Researcher: How does a binder satisfy a site that mixes exposed loop backbone, positive and negative charges, and hydrophobic side chains? The target is a nucleotidyl transferase domain-containing protein from Pseudomonadota, and the design is an 80-residue minibinder.

Target sequence: MIERAIVLAAGFGKRVLPLTNTTPKPLLKINKVSLLANTLNFLKKFGVKHFAINTHHLGEQIENFAETNKGIYDIKIFKEKEILGTGGGIRNALSFFLDKPFISINSDTIWSDEYLSPLKNLYKNFTKFNANSGLLMIKRENSFDETLKGDFTIKSDPFLFRQAGDTNNLIFTGCQIINPILLKDKKNENFSIQPVWDEAIADKKMVGEVAQNIFYHVTDLNIYEKLKKLDLIR

Starting binder: SPPSLSNEELEKLYPKVVSGQANESAVRIYNIAYAAGERQAPSALAYDDDDLEFLATMRRIYDGASEEEQREVRAVIERD

Computed backbone of the complex, before any changes:
């Protein structure tokens, strides 16, 4: 159903310095598997067939990854000359998605099969409620990194809202479903996806689905070193 | 007054600061912006969206700096 996705790979990864001086964050490894490869394999299991990857910081290494693995993944690289942000990066690749709903996914979450059923349910609700944005969520108490704050709440299932203060109990996993209509009229070359989400919330076009598993996110160097010890990617 | 820095120009500072190839003025702007980001609770909300905020903070500090400090920062950016 969803056949196309973008994997976001353009950032500095400054919280994982000094490692990210010489290795882009998506190519950091857990059990000899890069975060990028793990993310692509998760998307393949879901049914994605064609992948966009945006690049900037140390982008030649990600291009080399794509070339080396072209027998496994059908990847189109979108080189960014400057940091565009999540909104700008996705907008820059928008024609790749052929005016159809698509997945945007962060590579710094350690994806597992436990996310497949929730992502399928997210897509069903996205379609059922004619949404423009759908976010795959986790409960804050299920985050391995206890310092991560909540991003959203659900008041009327499945609709997402953001509340003021520290009252949001759901963390965005980094995997979202997007209707291209949200981005096709954006003219700015660099922008955050967050105001686009605020528009979708205001229009009641933003849904969420809560996965029940433990959330492993490569927040910073300290967390990355801990995650390497947990044997999470086999 | 001198023109502000573009995002592309601010991005040129990053590798020079982290590799130790920048002057004190560029390092100061970087460090203030980095510390401001560290005071925020970390979030998985959007992949590397804090990079745009980081650049914007460096710009604000640059725009408020003395003309001498601004000239020193531009010297780092323009050096190849």
């Amino acid at each position: 159903m969803i056949e196309r996705a973008i994997v976001l790979a353009a950032g500095f990864g400054k919280r994982v310095l000094p490692l990210t001086n010489t290795t882009p964050k998506p190519l950091l490894k857990i059990n000899k598997v890069s975060l990028l490869a793990n993310t692509l394999n998760f998307l393949k299991k879901f049914g994605v067939k064609h992948f966009a990857i945006n690049t900037h910081h140390l982008g030649e290494q990600i291009e080399n990854f794509a070339e080396t693995n072209k027998g496994i993944y059908d990847i189109k690289i979108f080189k960014e000359k400057e940091i565009l942000g999540t909104g700008g990066g996705i907008r820059n690749a928008l024609s790749f998605f052929l005016d159809k709903p698509f997945i945007s996914i962060n590579s710094d979450t350690i994806w597992s099969d436990e996310y497949l059923s929730p992502l399928k349910n997210l897509y069903k609700n996205f379609t059922k409620f004619n949404a423009n944005s759908g976010l795959l969520m986790i409960k804050r108490e299920n985050s391995f990194d206890e310092t991560l704050k909540g991003d959203f709440t659900i008041k009327s299932d499945p609709f997402l809202f953001r509340q003021a203060g520290d009252t949001n109990n759901l963390i965005f996993t980094g995997c979202q479903i997007i209707n291209p209509i949200l981005l096709k009229d954006k003219k700015n070359e660099n922008f955050s996806i967050q105001p686009v989400w605020d528009e979708a919330i205001a229009d009641k076009k933003m849904v969420g689905e809560v996965a029940q598993n433990i959330f492993y996110h490569v927040t910073d160097l300290n967390i990355y070193e801990k995650l390497k010890k947990l044997d999470l990617i086999r | 007054s001198p023109p502000s820095l573009s995002n592309e120009e601010l991005e040129k500072l990053y590798p020079k600061v982290v590799s130790g190839q920048a002057n004190e003025s560029a390092v100061r702007i970087y460090n203030i912006a980095y510390a401001a980001g560290e005071r925020q609770a970390p979030s998985a909300l959007a992949y590397d969206d804090d990079d745009l905020e980081f650049l914007a903070t460096m710009r604000r500090i640059y725009d408020g700096a003395s003309e001498e400090e601004q000239r020193e920062v531009r010297a780092v950016i323009e050096r190849d």

Modeller: The structures and effects discussed here come from a structural model, so they are plausible predictions that remain unverified. Every mutation is in the binder, and each variant is compared with the template, the best design so far.

Researcher: What happens with A46G and D49P?

Modeller: Loop residue A46 touches target T86, while D49, in helix 3, hydrogen bonds to target T86 and S192. The variant ranks worse and has no reliable placement. Proline cannot make those bonds and glycine may loosen the loop, so either could be responsible.

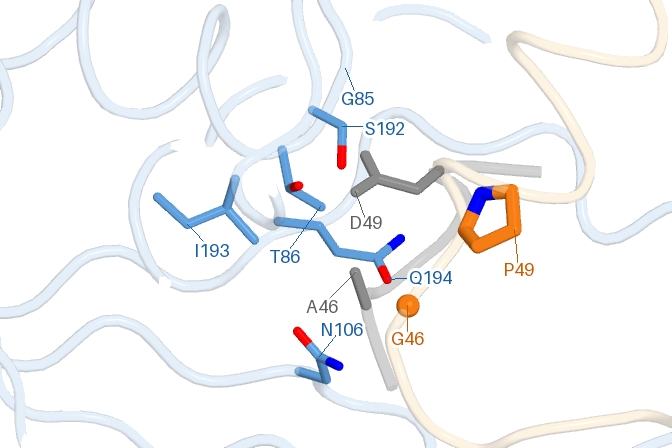
A46G and D49P near target T86 and S192, with old side chains gray, new ones orange and target residues blue. Dashes in these pictures mark polar contacts in a single prediction; the text goes by what most predictions agree on, which may be fewer bonds.

Researcher: And A44D, in the same loop?

Modeller: A44 rests against target F215 and H217. Predicted affinity is about unchanged, and the template stays. The aspartate hydrogen bonds to target Q194, perhaps offsetting packing lost here and at binder P42 and L45.

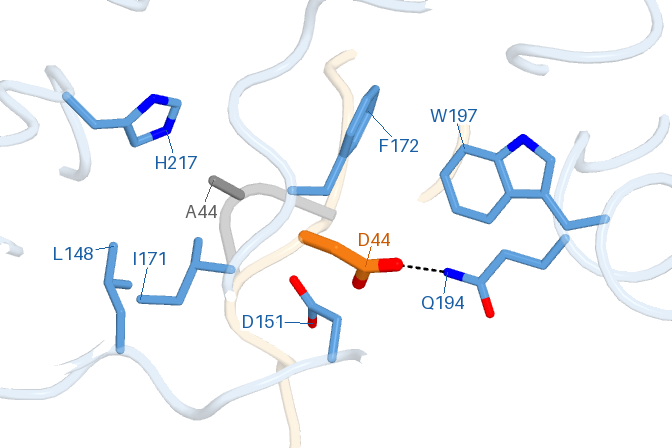
A44D with target Q194, W197 and H217.

Researcher: What about A44G with L52Y?

Modeller: Alongside that alanine, this replaces a helix 3 leucine nestled among target I83, L84, G85, N190 and F191. Predicted affinity decreases. Glycine gains a backbone hydrogen bond to target N106, but tyrosine retains only target N190. The ring may fit poorly, though its effect is not isolated.

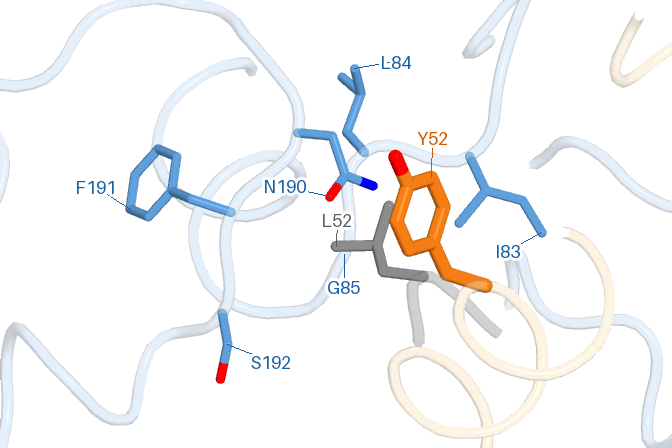
L52Y beside target I83, N190 and F191.

Researcher: Suppose D49Q is paired with L52I?

Modeller: The aspartate bonds to target T86 and S192, next to the leucine's patch. This variant is far less likely to bind, by the model, and its position is uncertain. Both sites may be sensitive to side-chain shape.

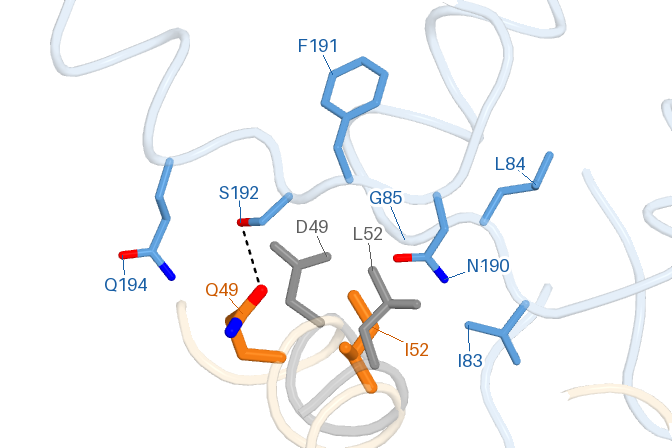
D49Q and L52I near target I83, G85 and S192.

Researcher: How do D49S and D51Y fare?

Modeller: Besides D49's bonds, this affects D51 in helix 3, which touches target F12, hydrogen bonds to its backbone and forms a salt bridge with target K14. The pair ranks far worse. No dependable complex emerges, plausibly because two polar anchors change together.

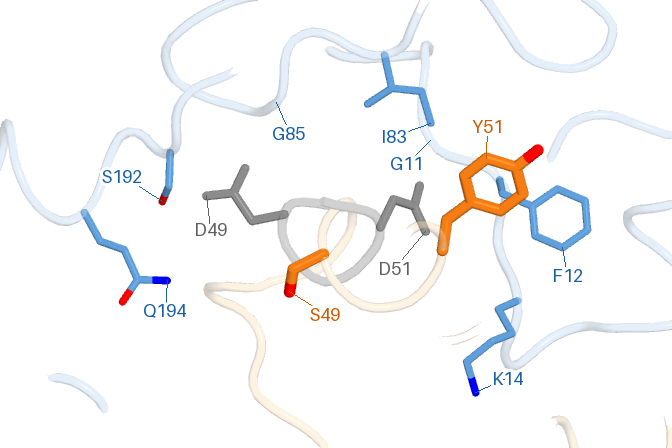
D49S and D51Y with target F12, K14 and S192.

Researcher: And D51Y alone?

Modeller: Binder D49 stays, and only the partner of target F12 and K14 changes. Predicted affinity decreases sharply, again without a trustworthy placement. This mutation is damaging by itself, probably because a bulky neutral ring cannot replace a compact carboxylate.

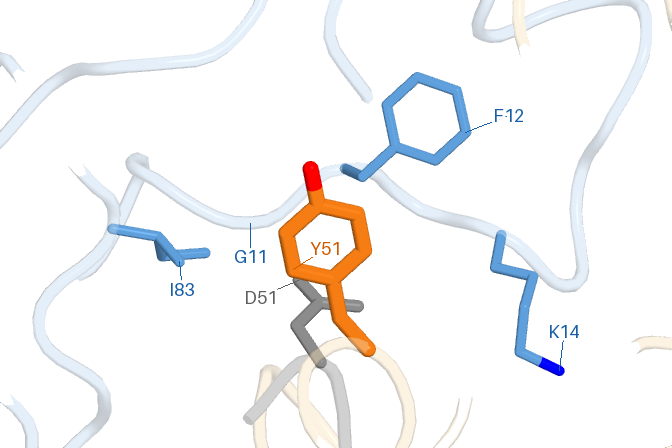
D51Y beside target F12 and K14.

Researcher: What does Y47D do?

Modeller: Y47, at the start of helix 3, lies against target L8, A9, N106 and D108. The variant ranks better and becomes the template. D47 forms a salt bridge with target K25, which seems to outweigh repulsion from target D108. The binder loop also gains a backbone hydrogen bond from P42 to target K149, while losing contacts with target D151.

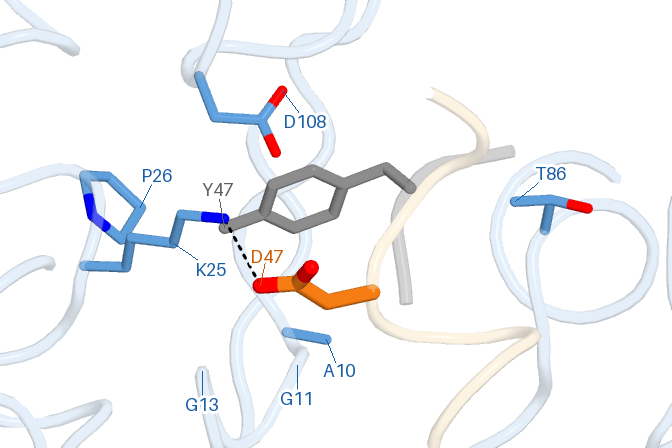
Y47D with target K25 and D108.

Researcher: From there, what about D47P and D48K?

Modeller: D47 pairs with target K25, while D48 bonds to the backbone of target G11 and sits near target G85 and E80. Binding becomes far less likely, by the model. Proline only grazes target N106 and D108. Lysine contacts target A10 and G85 and pairs with target E80, apparently without making up for what is lost.

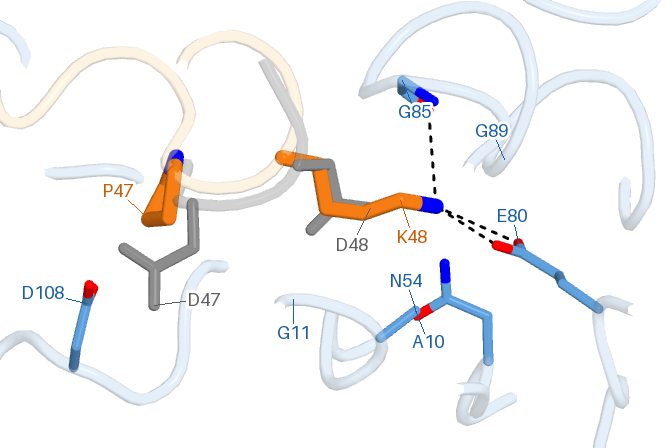
D47P and D48K near target G11, E80 and D108.

Researcher: How does D47P behave by itself?

Modeller: It replaces just the partner of target K25, and ranks worse. Proline touches target N106, the salt bridge disappears, and binder D49 loses contacts with target T86. That suggests the charge matters, while the larger drop for the pair implies that lysine adds its own cost.

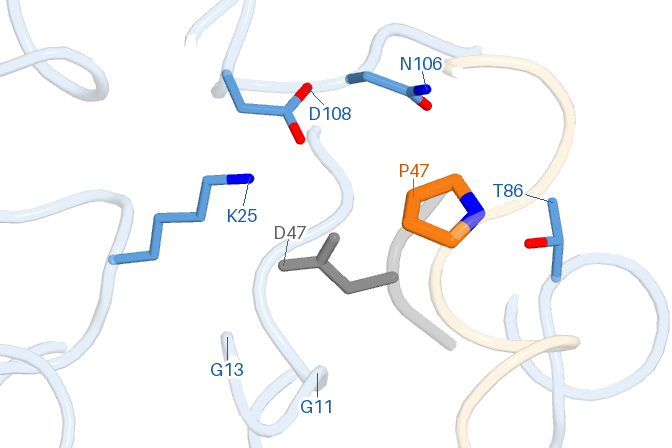
D47P with target K25, T86 and N106.

Researcher: What about D50E with D51N?

Modeller: In helix 3, D50 only brushes target K14 and R15, whereas D51 pairs with that lysine and touches target F12 and I83. Predicted affinity decreases. E50 forms salt bridges to both basic residues, and N51 keeps the packing and backbone bond but loses its salt bridge. Charge may be more useful at position 51, although the mutations are not separated.

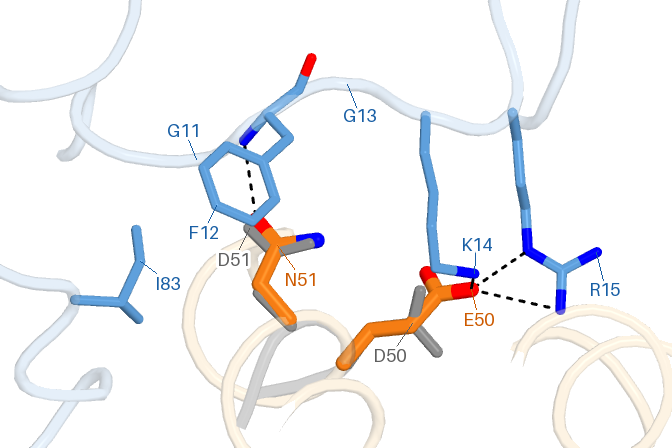
D50E and D51N beside target F12, K14 and R15.

Researcher: And E38W with D51Q?

Modeller: E38, in helix 2, scarcely reaches target R15, and D51 holds target F12 and K14. This ranks far worse. Tryptophan finds no consistent partner. Glutamine hydrogen bonds to target K14 but lacks the salt bridge and backbone bond, consistent with a preference for aspartate, though tryptophan may contribute.

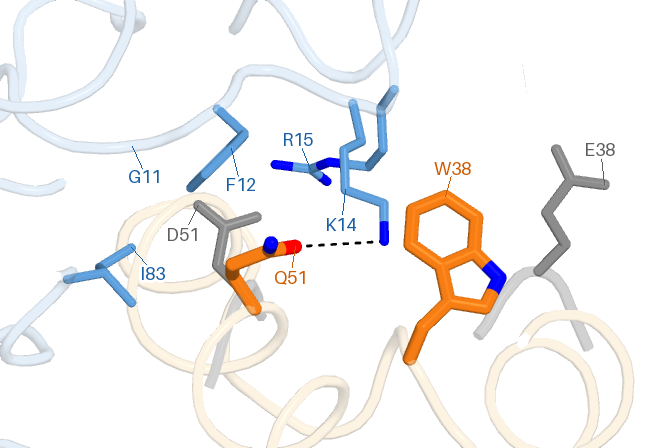
E38W and D51Q near target F12, K14 and R15.

Researcher: What follows from Y34M?

Modeller: Y34, also in helix 2, leans on target K14. The ranking is essentially level, so the template keeps tyrosine. Methionine touches the same lysine, suggesting that the ring is dispensable.

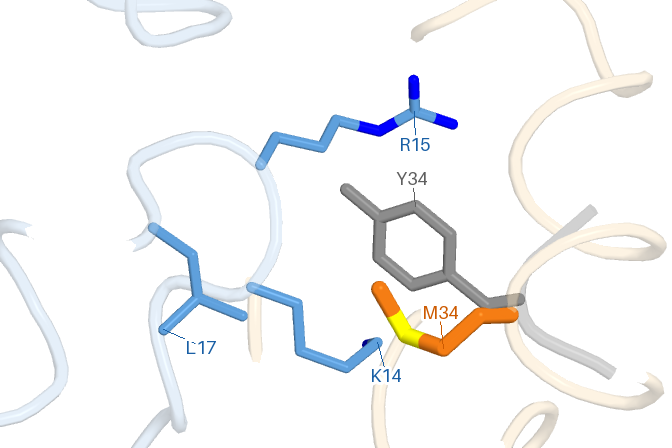
Y34M with target K14, R15 and L17.

Researcher: How about E11S and A46S?

Modeller: E11, in helix 1, touches target F12 and bonds to target H56 and I83, but lies near the negative target E82. A46 has only marginal contacts. Predicted affinity increases, and both mutations enter the template. S11 keeps the backbone bond to target I83, binder N7 gains contacts with target E82, I83 and N190, and S46 has no stable partner. Relief of repulsion is a plausible reason, but neither mutation is isolated.

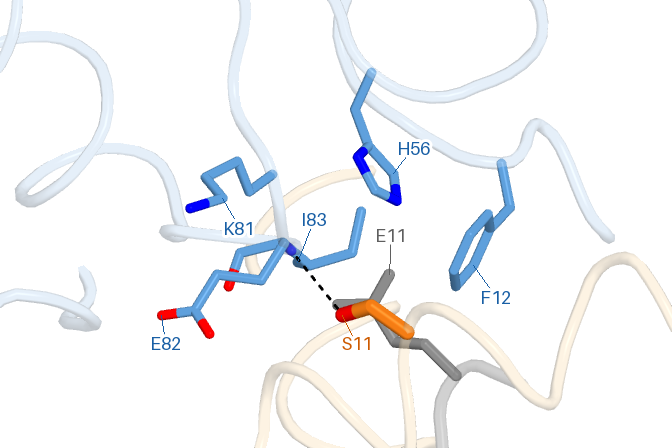
E11S beside target H56, E82 and I83.

Researcher: What happens with S46T and L55T?

Modeller: S46 has no regular contact, while L55, in helix 3, covers target F12 and I83. By the model, this variant is less likely to bind. T46 just reaches target Q194, and T55 only skims target F12, so lost hydrophobic packing may be the cost.

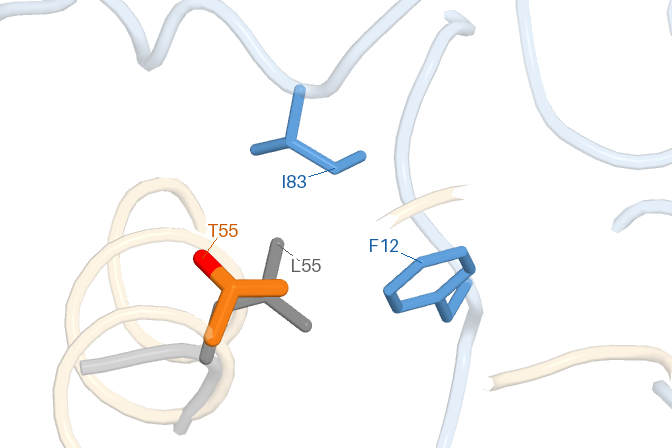
L55T with target F12 and I83.

Researcher: And Y34M together with D48Q?

Modeller: In this template, Y34 lightly touches target K14, and D48 makes glancing contact with target G11, I83, G85 and T86. The variant ranks better, and both mutations are kept. M34 rests on target K14, while Q48 fits against target A10 and G85 and hydrogen bonds to target N54. Since Y34M alone is neutral in an earlier template, glutamine is the likelier contributor, perhaps through its longer reach and uncharged amide.

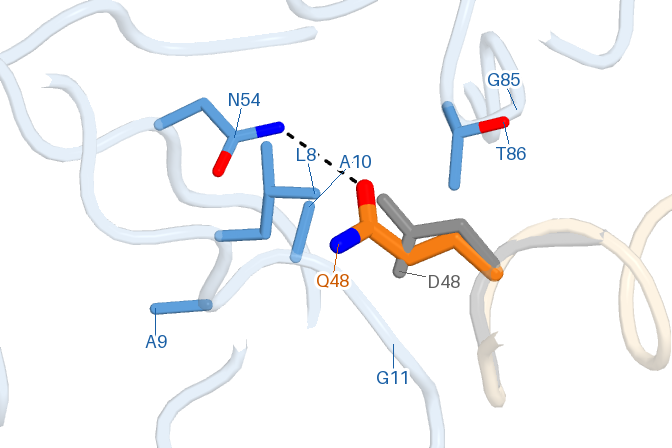
D48Q among target A10, N54 and G85.

Researcher: Which design is best overall?

Modeller: The one carrying E11S, Y34M, A46S, Y47D and D48Q. It ranks far better than the start, with a confidently predicted interface.

Final binder: SPPSLSNEELSKLYPKVVSGQANESAVRIYNIAMAAGERQAPSALSDQDDDLEFLATMRRIYDGASEEEQREVRAVIERD

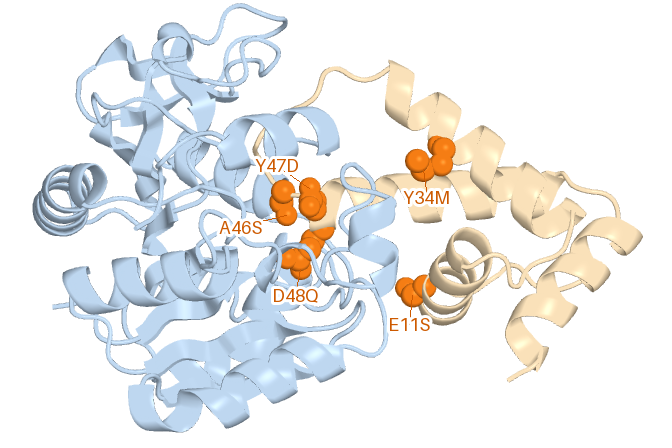
The final complex, with the target pale blue, the binder pale orange and side chains that differ from the start as orange spheres.

Researcher: So what does this target want from a binder?

Modeller: The predictions favor short acidic side chains along binder helix 3: D47 for target K25, D49 for target T86 and S192, and D51 for target K14 and the backbone of target F12. Neutral glutamine suits position 48. Leucines at 52 and 55 supply hydrophobic packing around target I83, while the binder's P42, A44 and L45 cover a patch including target L148, F215 and W197. A small neutral residue at binder position 11 appears to suit target E82, and position 34 accepts tyrosine or methionine.

The predictions argue most directly against proline at binder position 47 and tyrosine at 51. Lysine at 48 and replacements of D49, L52 or L55 also look unfavorable, though that evidence comes from paired mutations.